Scientist: The binder covers a patch of helices and loops, with aromatic side chains beside basic ones, on an RHD domain-containing protein from Nonomuraea.

The target is MNPLRLPSAEWRALRYLATYSVTATRVGFRATQLREHTGADRADLVALADLRYITGRLHKTQQAYPICMQTADNPLLRIHLTKAGKAAADRLDAPYRALCHLRAHGSLPLATLQHDASVGPDTLTELEALGYIETAPTGHQITITSAGRRYAHPHDKDRR

The starting 79-residue minibinder is MKKEILKEFKALIKFYGDKFVDKLVELLKKEEVKKSDLTEDELIKFIELIQDYADGYGEFTKKDLSILKRGILALKKEV

Here is the predicted structure of the unmutated complex.
């Protein structure tokens, strides 16, 4: 599975868990906490669990507990980030930087975007193939699409 | 590392809101602790106890209150 194809709420959930990785691996998060801070709903969490990017454990006991539509709102469930989930979240870093930079500036010359967002051409090729960015007919300007804008939501850790 | 855990949680705790920390400080104002250092396991427990408090759990043991107080003091020292 290419993590860049995830719905935006699932993308945000993985990035949130990776940002707070000690908590995400050692303690876990409630589903309601993730929904409040990322928009990931019950179906999003089940999809991420099916991909093995997250796993469920019971609060305090750390006993394995499944993430499915029937259990995802259980107040004893804690959602943990897996090694695979961390790797998937890390793959989202460069795409996220590119989209956020483009959203902030509207459009940018290709070289300026690559330099300022620290992204390579493979990242931009993937984002264009997914329809998140477009290259102007001249080939030198990159713009963000409406689809791409859904992924350029900053985490609230950058207050002001 | 303990400093890394504290730095992560200092950022994370802001998502609980401005009044959350004030209420927690009020809960702990009379709690006296002799030593402020926490082990790594105690820091993990601190994070867990914060989740419990946010969920409305209020029956903390003396040991839990000590970990909570030392954790809050450690967060205030982290810049």
């Amino acid at each position: 599975m290419n993590p860049l194809r995830l719905p935006s709420a699932e993308w945000r959930a993985l990035r949130y868990l990776a940002t707070y990785s000690v908590t995400a691996t050692r303690v876990g998060f409630r589903a309601t906490q993730l929904r409040e801070h990322t928009g990931a709903d019950r179906a999003d969490l089940v999809a991420l669990a099916d991909l093995r990017y997250i796993t469920g454990r019971l609060h305090k006991t750390q006993q394995a507990y499944p993430i499915c539509m029937q259990t995802a709102d259980n107040p004893l469930l804690r959602i943990h980030l897996t090694k695979a989930g961390k790797a998937a979240a890390d793959r989202l870093d460069a795409p996220y930087r590119a989209l956020c930079h483009l959203r902030a500036h509207g459009s940018l010359p290709l070289a300026t975007l690559q330099h300022d967002a620290s992204v390579g051409p493979d990242t931009l090729t993937e984002l264009e193939a997914l329809g998140y960015i477009e290259t102007a007919p001249t080939g030198h300007q990159i713009t963000i699409t409406s689809a791409g804008r859904r992924y350029a939501h900053p985490h609230d850790k950058d207050r002001r | 590392m303990k400093k890394e855990i504290l730095k992560e949680f200092k950022a994370l705790i802001k998502f609980y809101g401005d009044k959350f920390v004030d209420k927690l400080v009020e809960l702990l104002k009379k709690e006296e602790v002799k030593k402020s250092d926490l082990t790594e396991d105690e820091l993990i427990k601190f994070i867990e106890l914060i989740q419990d408090y946010a969920d409305g759990y209020g029956e903390f043991t003396k040991k839990d209150l000590s970990i909570l107080k030392r954790g809050i003091l450690a967060l205030k020292k982290e810049v």

How do they meet?

Colleague: Binder helix 1 lies against target Y20, V22 and H37, while helix 3 faces target R26, R30, H59, K60 and R78. Every structure here, and every effect of a sequence change, comes from prediction rather than measurement. Each mutant is compared with the incumbent, the best design so far.

Scientist: Take K14R with F15D, in helix 1. K14 has no steady partner, and F15 rests against target Y16, Y20 and H37.

Colleague: The prediction is essentially unchanged, so the incumbent stays. R14 finds no partner either. D15 keeps target H37 and hydrogen-bonds to Y20, while binder F9 reaches target V22, perhaps offsetting the lost ring.

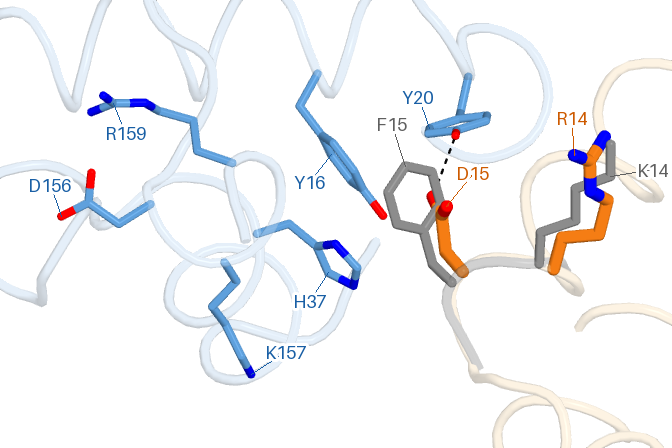
F15D and K14R near target Y16, Y20 and H37, with old side chains gray, new ones orange and target residues blue. The close-ups each come from a single predicted structure, whose polar contacts are dashed; the text counts only contacts that most of the models share.

Scientist: What about D41K and Q51P, in helix 3? D41 forms a salt bridge with target R26, and Q51 hydrogen-bonds to target R78 and the G28 backbone.

Colleague: That is a large predicted loss, with no reliable placement of the binder. Lysine may repel the arginine, and proline may disrupt the helix while giving up glutamine's hydrogen bonds.

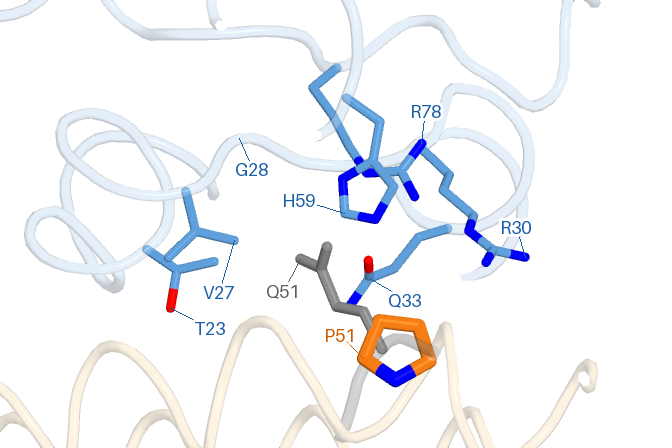
Q51P near target G28 and R78.

Scientist: And E8F with L12Y? E8 lies against target Y20 and V22, hydrogen-bonding to T23 and the backbone from S21 to T23. L12 touches target Y20, T23 and F29.

Colleague: The pair is computed to be strongly unfavorable, leaving the docking uncertain. A carboxylate suits exposed backbone amides, and phenylalanine cannot take over that bonding, though tyrosine may contribute too.

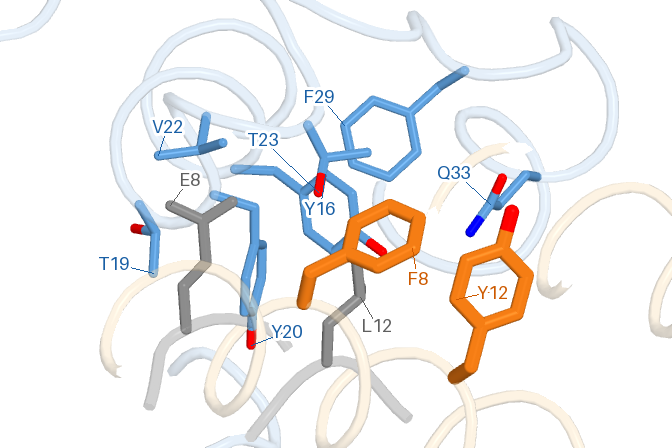
E8F and L12Y, laid onto the incumbent's pose, near target Y20, T23 and F29.

Scientist: Suppose F15, beside target Y16, Y20 and H37, becomes tyrosine, and E48, against target H59, becomes aspartate: F15Y and E48D.

Colleague: A predicted loss follows. Y15 leaves target Y16 and Y20, lying against Q33 and H37 and hydrogen-bonding to E36. The shorter D48 only grazes target V27 and H59. Looser packing at either site could explain it.

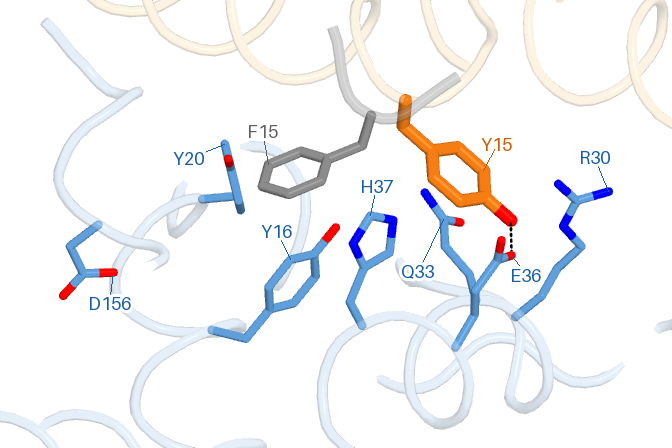
F15Y near target Y20, Q33, E36 and H37.

Scientist: How about L12E and Y16L? L12 sits among target Y20, T23 and F29, while binder Y16 just brushes target Q33.

Colleague: The predicted loss is large, and no dependable complex emerges. Burying a charge among those rings is probably costly, although Y16L cannot be cleared.

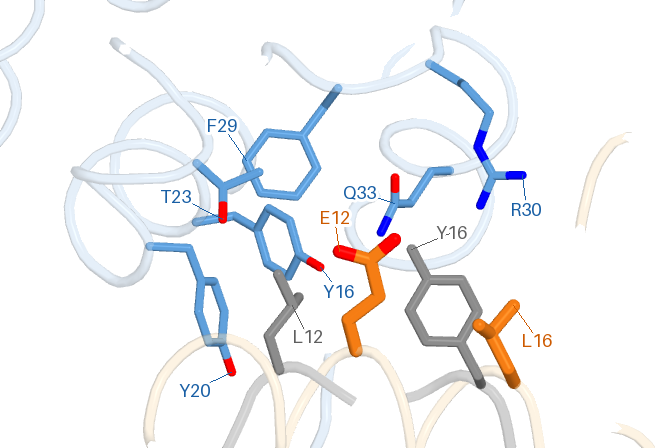
L12E and Y16L near target Y20, F29 and Q33.

Scientist: Consider E40N with Q51L. E40 grazes target R26, and Q51 bonds to target G28 and R78.

Colleague: This mutant is computed to be unfavorable. N40 has no steady contact. L51 lies against target F29, with a backbone hydrogen bond to Q33, but its side chain cannot reproduce glutamine's bonds. Target R78 trades binder D55 for D52, suggesting a disturbed polar network.

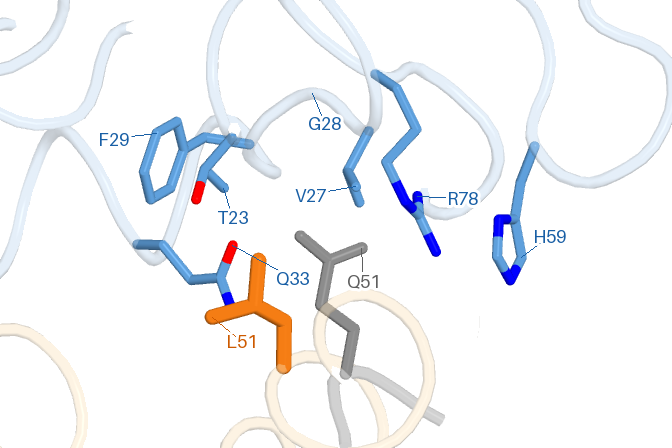
Q51L near target G28, F29, Q33 and R78.

Scientist: What of F15I with E48M? The old residues touch target Y16, Y20 and H37, and target H59, respectively.

Colleague: It gives a predicted gain and becomes the incumbent, carrying both replacements forward. I15 retains target Y20 and H37, M48 spans target V27 and H59, and binder F9 meets target V22. Methionine's flexible, nonpolar chain plausibly suits the valine, but the credit cannot be divided.

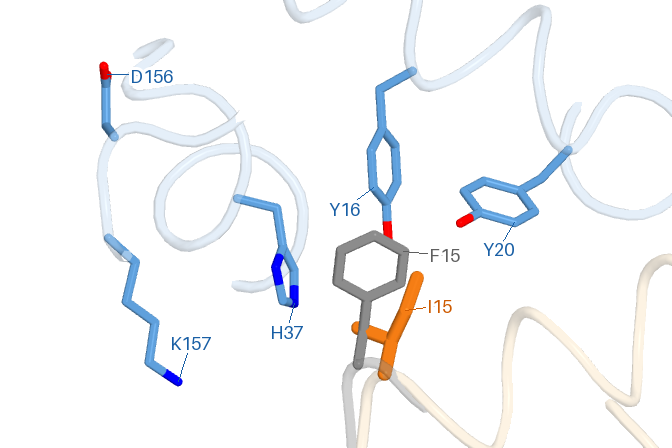
F15I near target Y16, Y20 and H37.

Scientist: Now L12I and E40M. L12 touches target Y20, T23 and F29, and in this incumbent E40 forms a salt bridge with target R26.

Colleague: The computed result is about level, and neither is kept. I12 preserves leucine's partners, M40 merely skims target R26, and M48 loses target H59. That salt bridge seems dispensable.

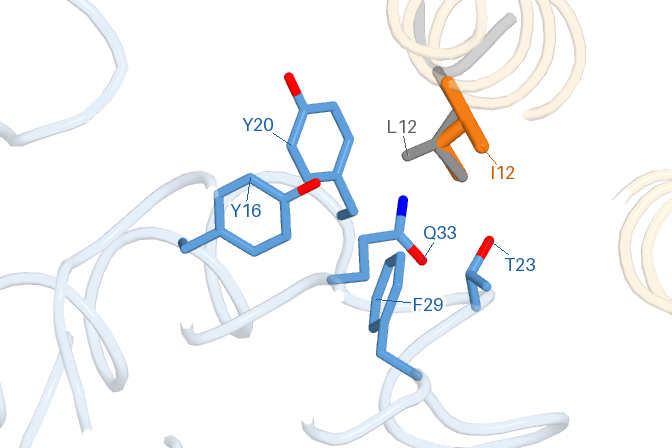
L12I near target Y20, T23 and F29.

Scientist: And I5F with D52E? I5, in helix 1, leans on target V22. D52, in helix 3, hydrogen-bonds to target H59 and pairs with K60.

Colleague: They are computed to be very unfavorable. F5 still meets target V22, and M48 adds target Q62. E52 keeps target H59 but loses the K60 salt bridge, so aspartate's shorter reach may matter.

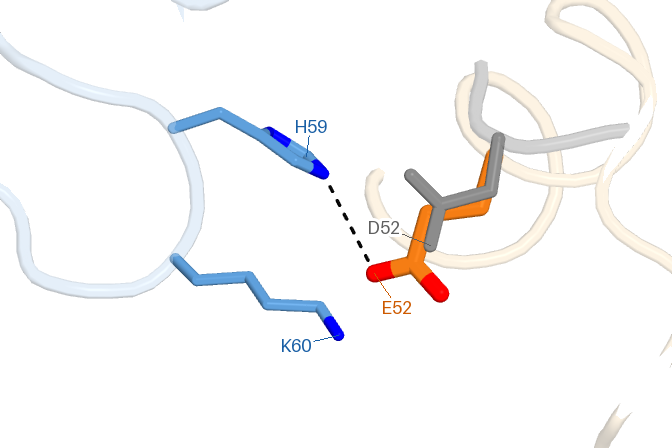
D52E near target H59 and K60.

Scientist: Take D52L and D55S. D52 engages target H59 and K60, while D55 forms salt bridges with target R30 and R78.

Colleague: Here the predicted loss is severe, with no trustworthy binding arrangement. Removing both acids probably leaves this basic patch without matching charge.

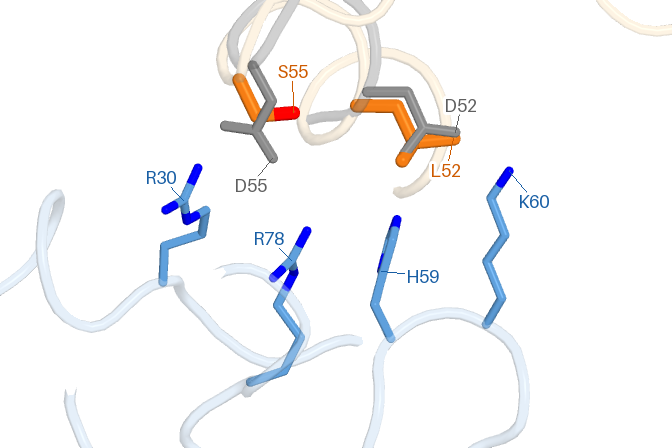
D52L and D55S, laid onto the incumbent's pose, near target R30, H59, K60 and R78.

Scientist: What happens with Y16K and Y57P? Binder Y16 grazes target Q33, and Y57, in a loop, has no steady target partner.

Colleague: That comes out as a predicted loss. K16 still brushes target Q33, P57 makes no steady contact, and F9 leaves target V22. These contacts explain little; the tyrosines may support the binder's own fold.

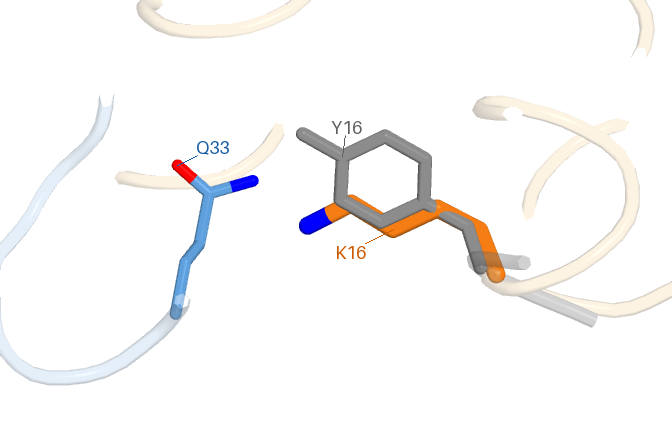
Y16K near target Q33.

Scientist: How do I5L and E8Y fare? I5 touches target V22, and E8 bonds to the target backbone from S21 to T23.

Colleague: They are computed to be highly unfavorable, and the binder's position is unresolved. Leucine is a mild replacement, so I suspect the missing carboxylate, as with E8F.

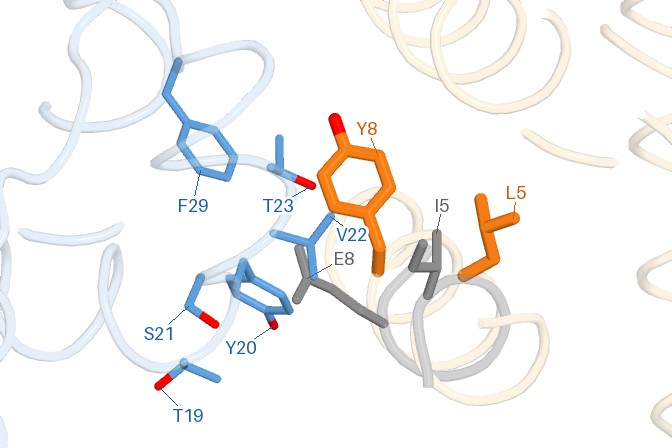
E8Y and I5L, laid onto the incumbent's pose, near target S21, V22 and T23.

Scientist: Then I5W and L12F, where the old residues meet target V22, and target Y20, T23 and F29, respectively?

Colleague: No real change is predicted, so the incumbent holds. Both rings keep those partners, and M48 adds target Q62. Both sites apparently accept bulk, which points toward D52E in the earlier I5F mutant.

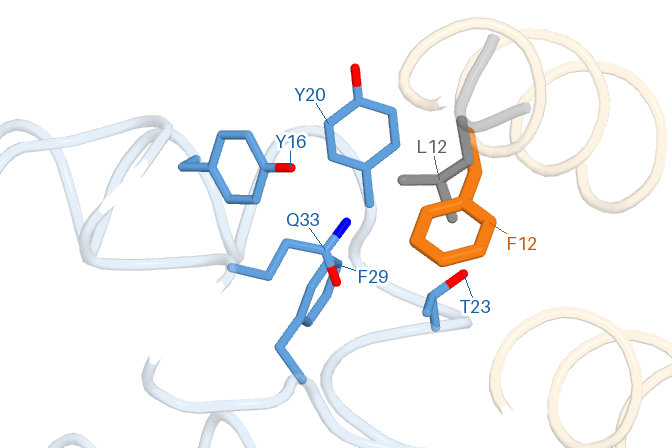
L12F near target Y20, T23 and F29.

Scientist: Consider E8K with Y16K. E8 bonds to target S21 through T23, and binder Y16 skims target Q33.

Colleague: The pair brings a large predicted loss and no credible docking. The other Y16K mutant kept its placement, which implicates E8K: lysine cannot accept hydrogen bonds from backbone amides.

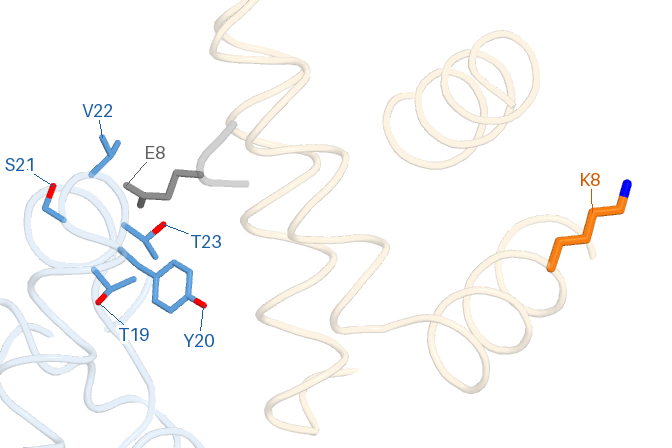
E8K, laid onto the incumbent's pose, near target S21, V22 and T23.

Scientist: What about Q51Y and D55T? Q51 bonds to target G28 and R78, and D55 pairs with target R30 and R78.

Colleague: This is computed to be sharply unfavorable, without a settled pose. Tyrosine may crowd the site, and threonine offers the arginines no charge.

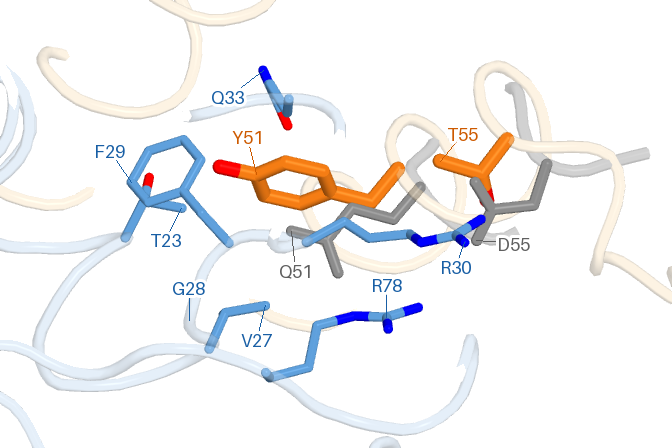
Q51Y and D55T, laid onto the incumbent's pose, near target G28, R30 and R78.

Scientist: And I15W with D55E? I15 touches target Y20 and H37, and D55 bridges target R30 and R78.

Colleague: The mutant is computed to be favorable and becomes the incumbent. W15 lies against target Y16, Y20, H37 and K157, hydrogen-bonding to Y20 and the K157 backbone. E55 preserves both salt bridges, though F9 leaves target V22. The broad indole probably fills this site better, but neither replacement appears alone.

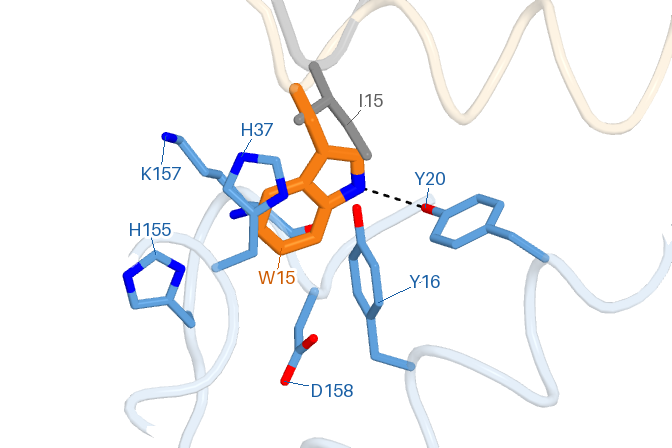
I15W near target Y16, Y20, H37 and K157.

Scientist: Which design is best overall?

Colleague: That one, a predicted gain over the start with a confidently modelled interface, carrying F15W, E48M and D55E: MKKEILKEFKALIKWYGDKFVDKLVELLKKEEVKKSDLTEDELIKFIMLIQDYAEGYGEFTKKDLSILKRGILALKKEV

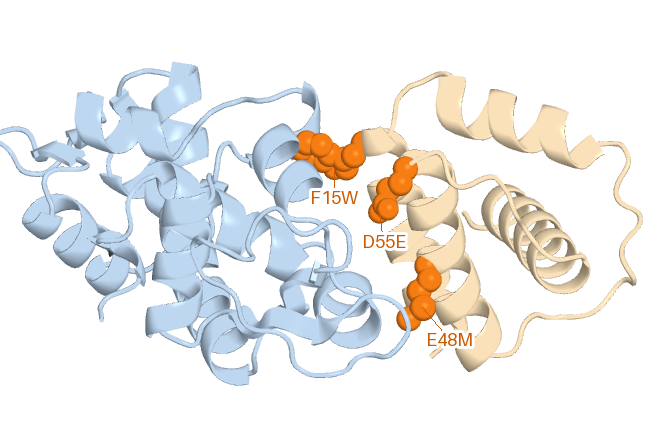
The final complex, target pale blue and binder pale orange, with side chains that differ from the start as orange spheres.

Scientist: So what does this target want from a binder?

Colleague: Every mutant combines two replacements, so single positions are inferences. On helix 1, the predictions favor glutamate at 8 for the target backbone from S21 to T23, nonpolar side chains at 5 and 12, and tryptophan at 15 among target Y16, Y20 and H37. On helix 3, they favor methionine at 48 against target V27 and H59, glutamine at 51 for target G28 and R78, aspartate at 52 for target H59 and K60, and an acid at 55 for target R30 and R78. They disfavor rings or lysine at 8, charge at 12, replacing Q51, lengthening D52, and stripping the acids at 52 and 55.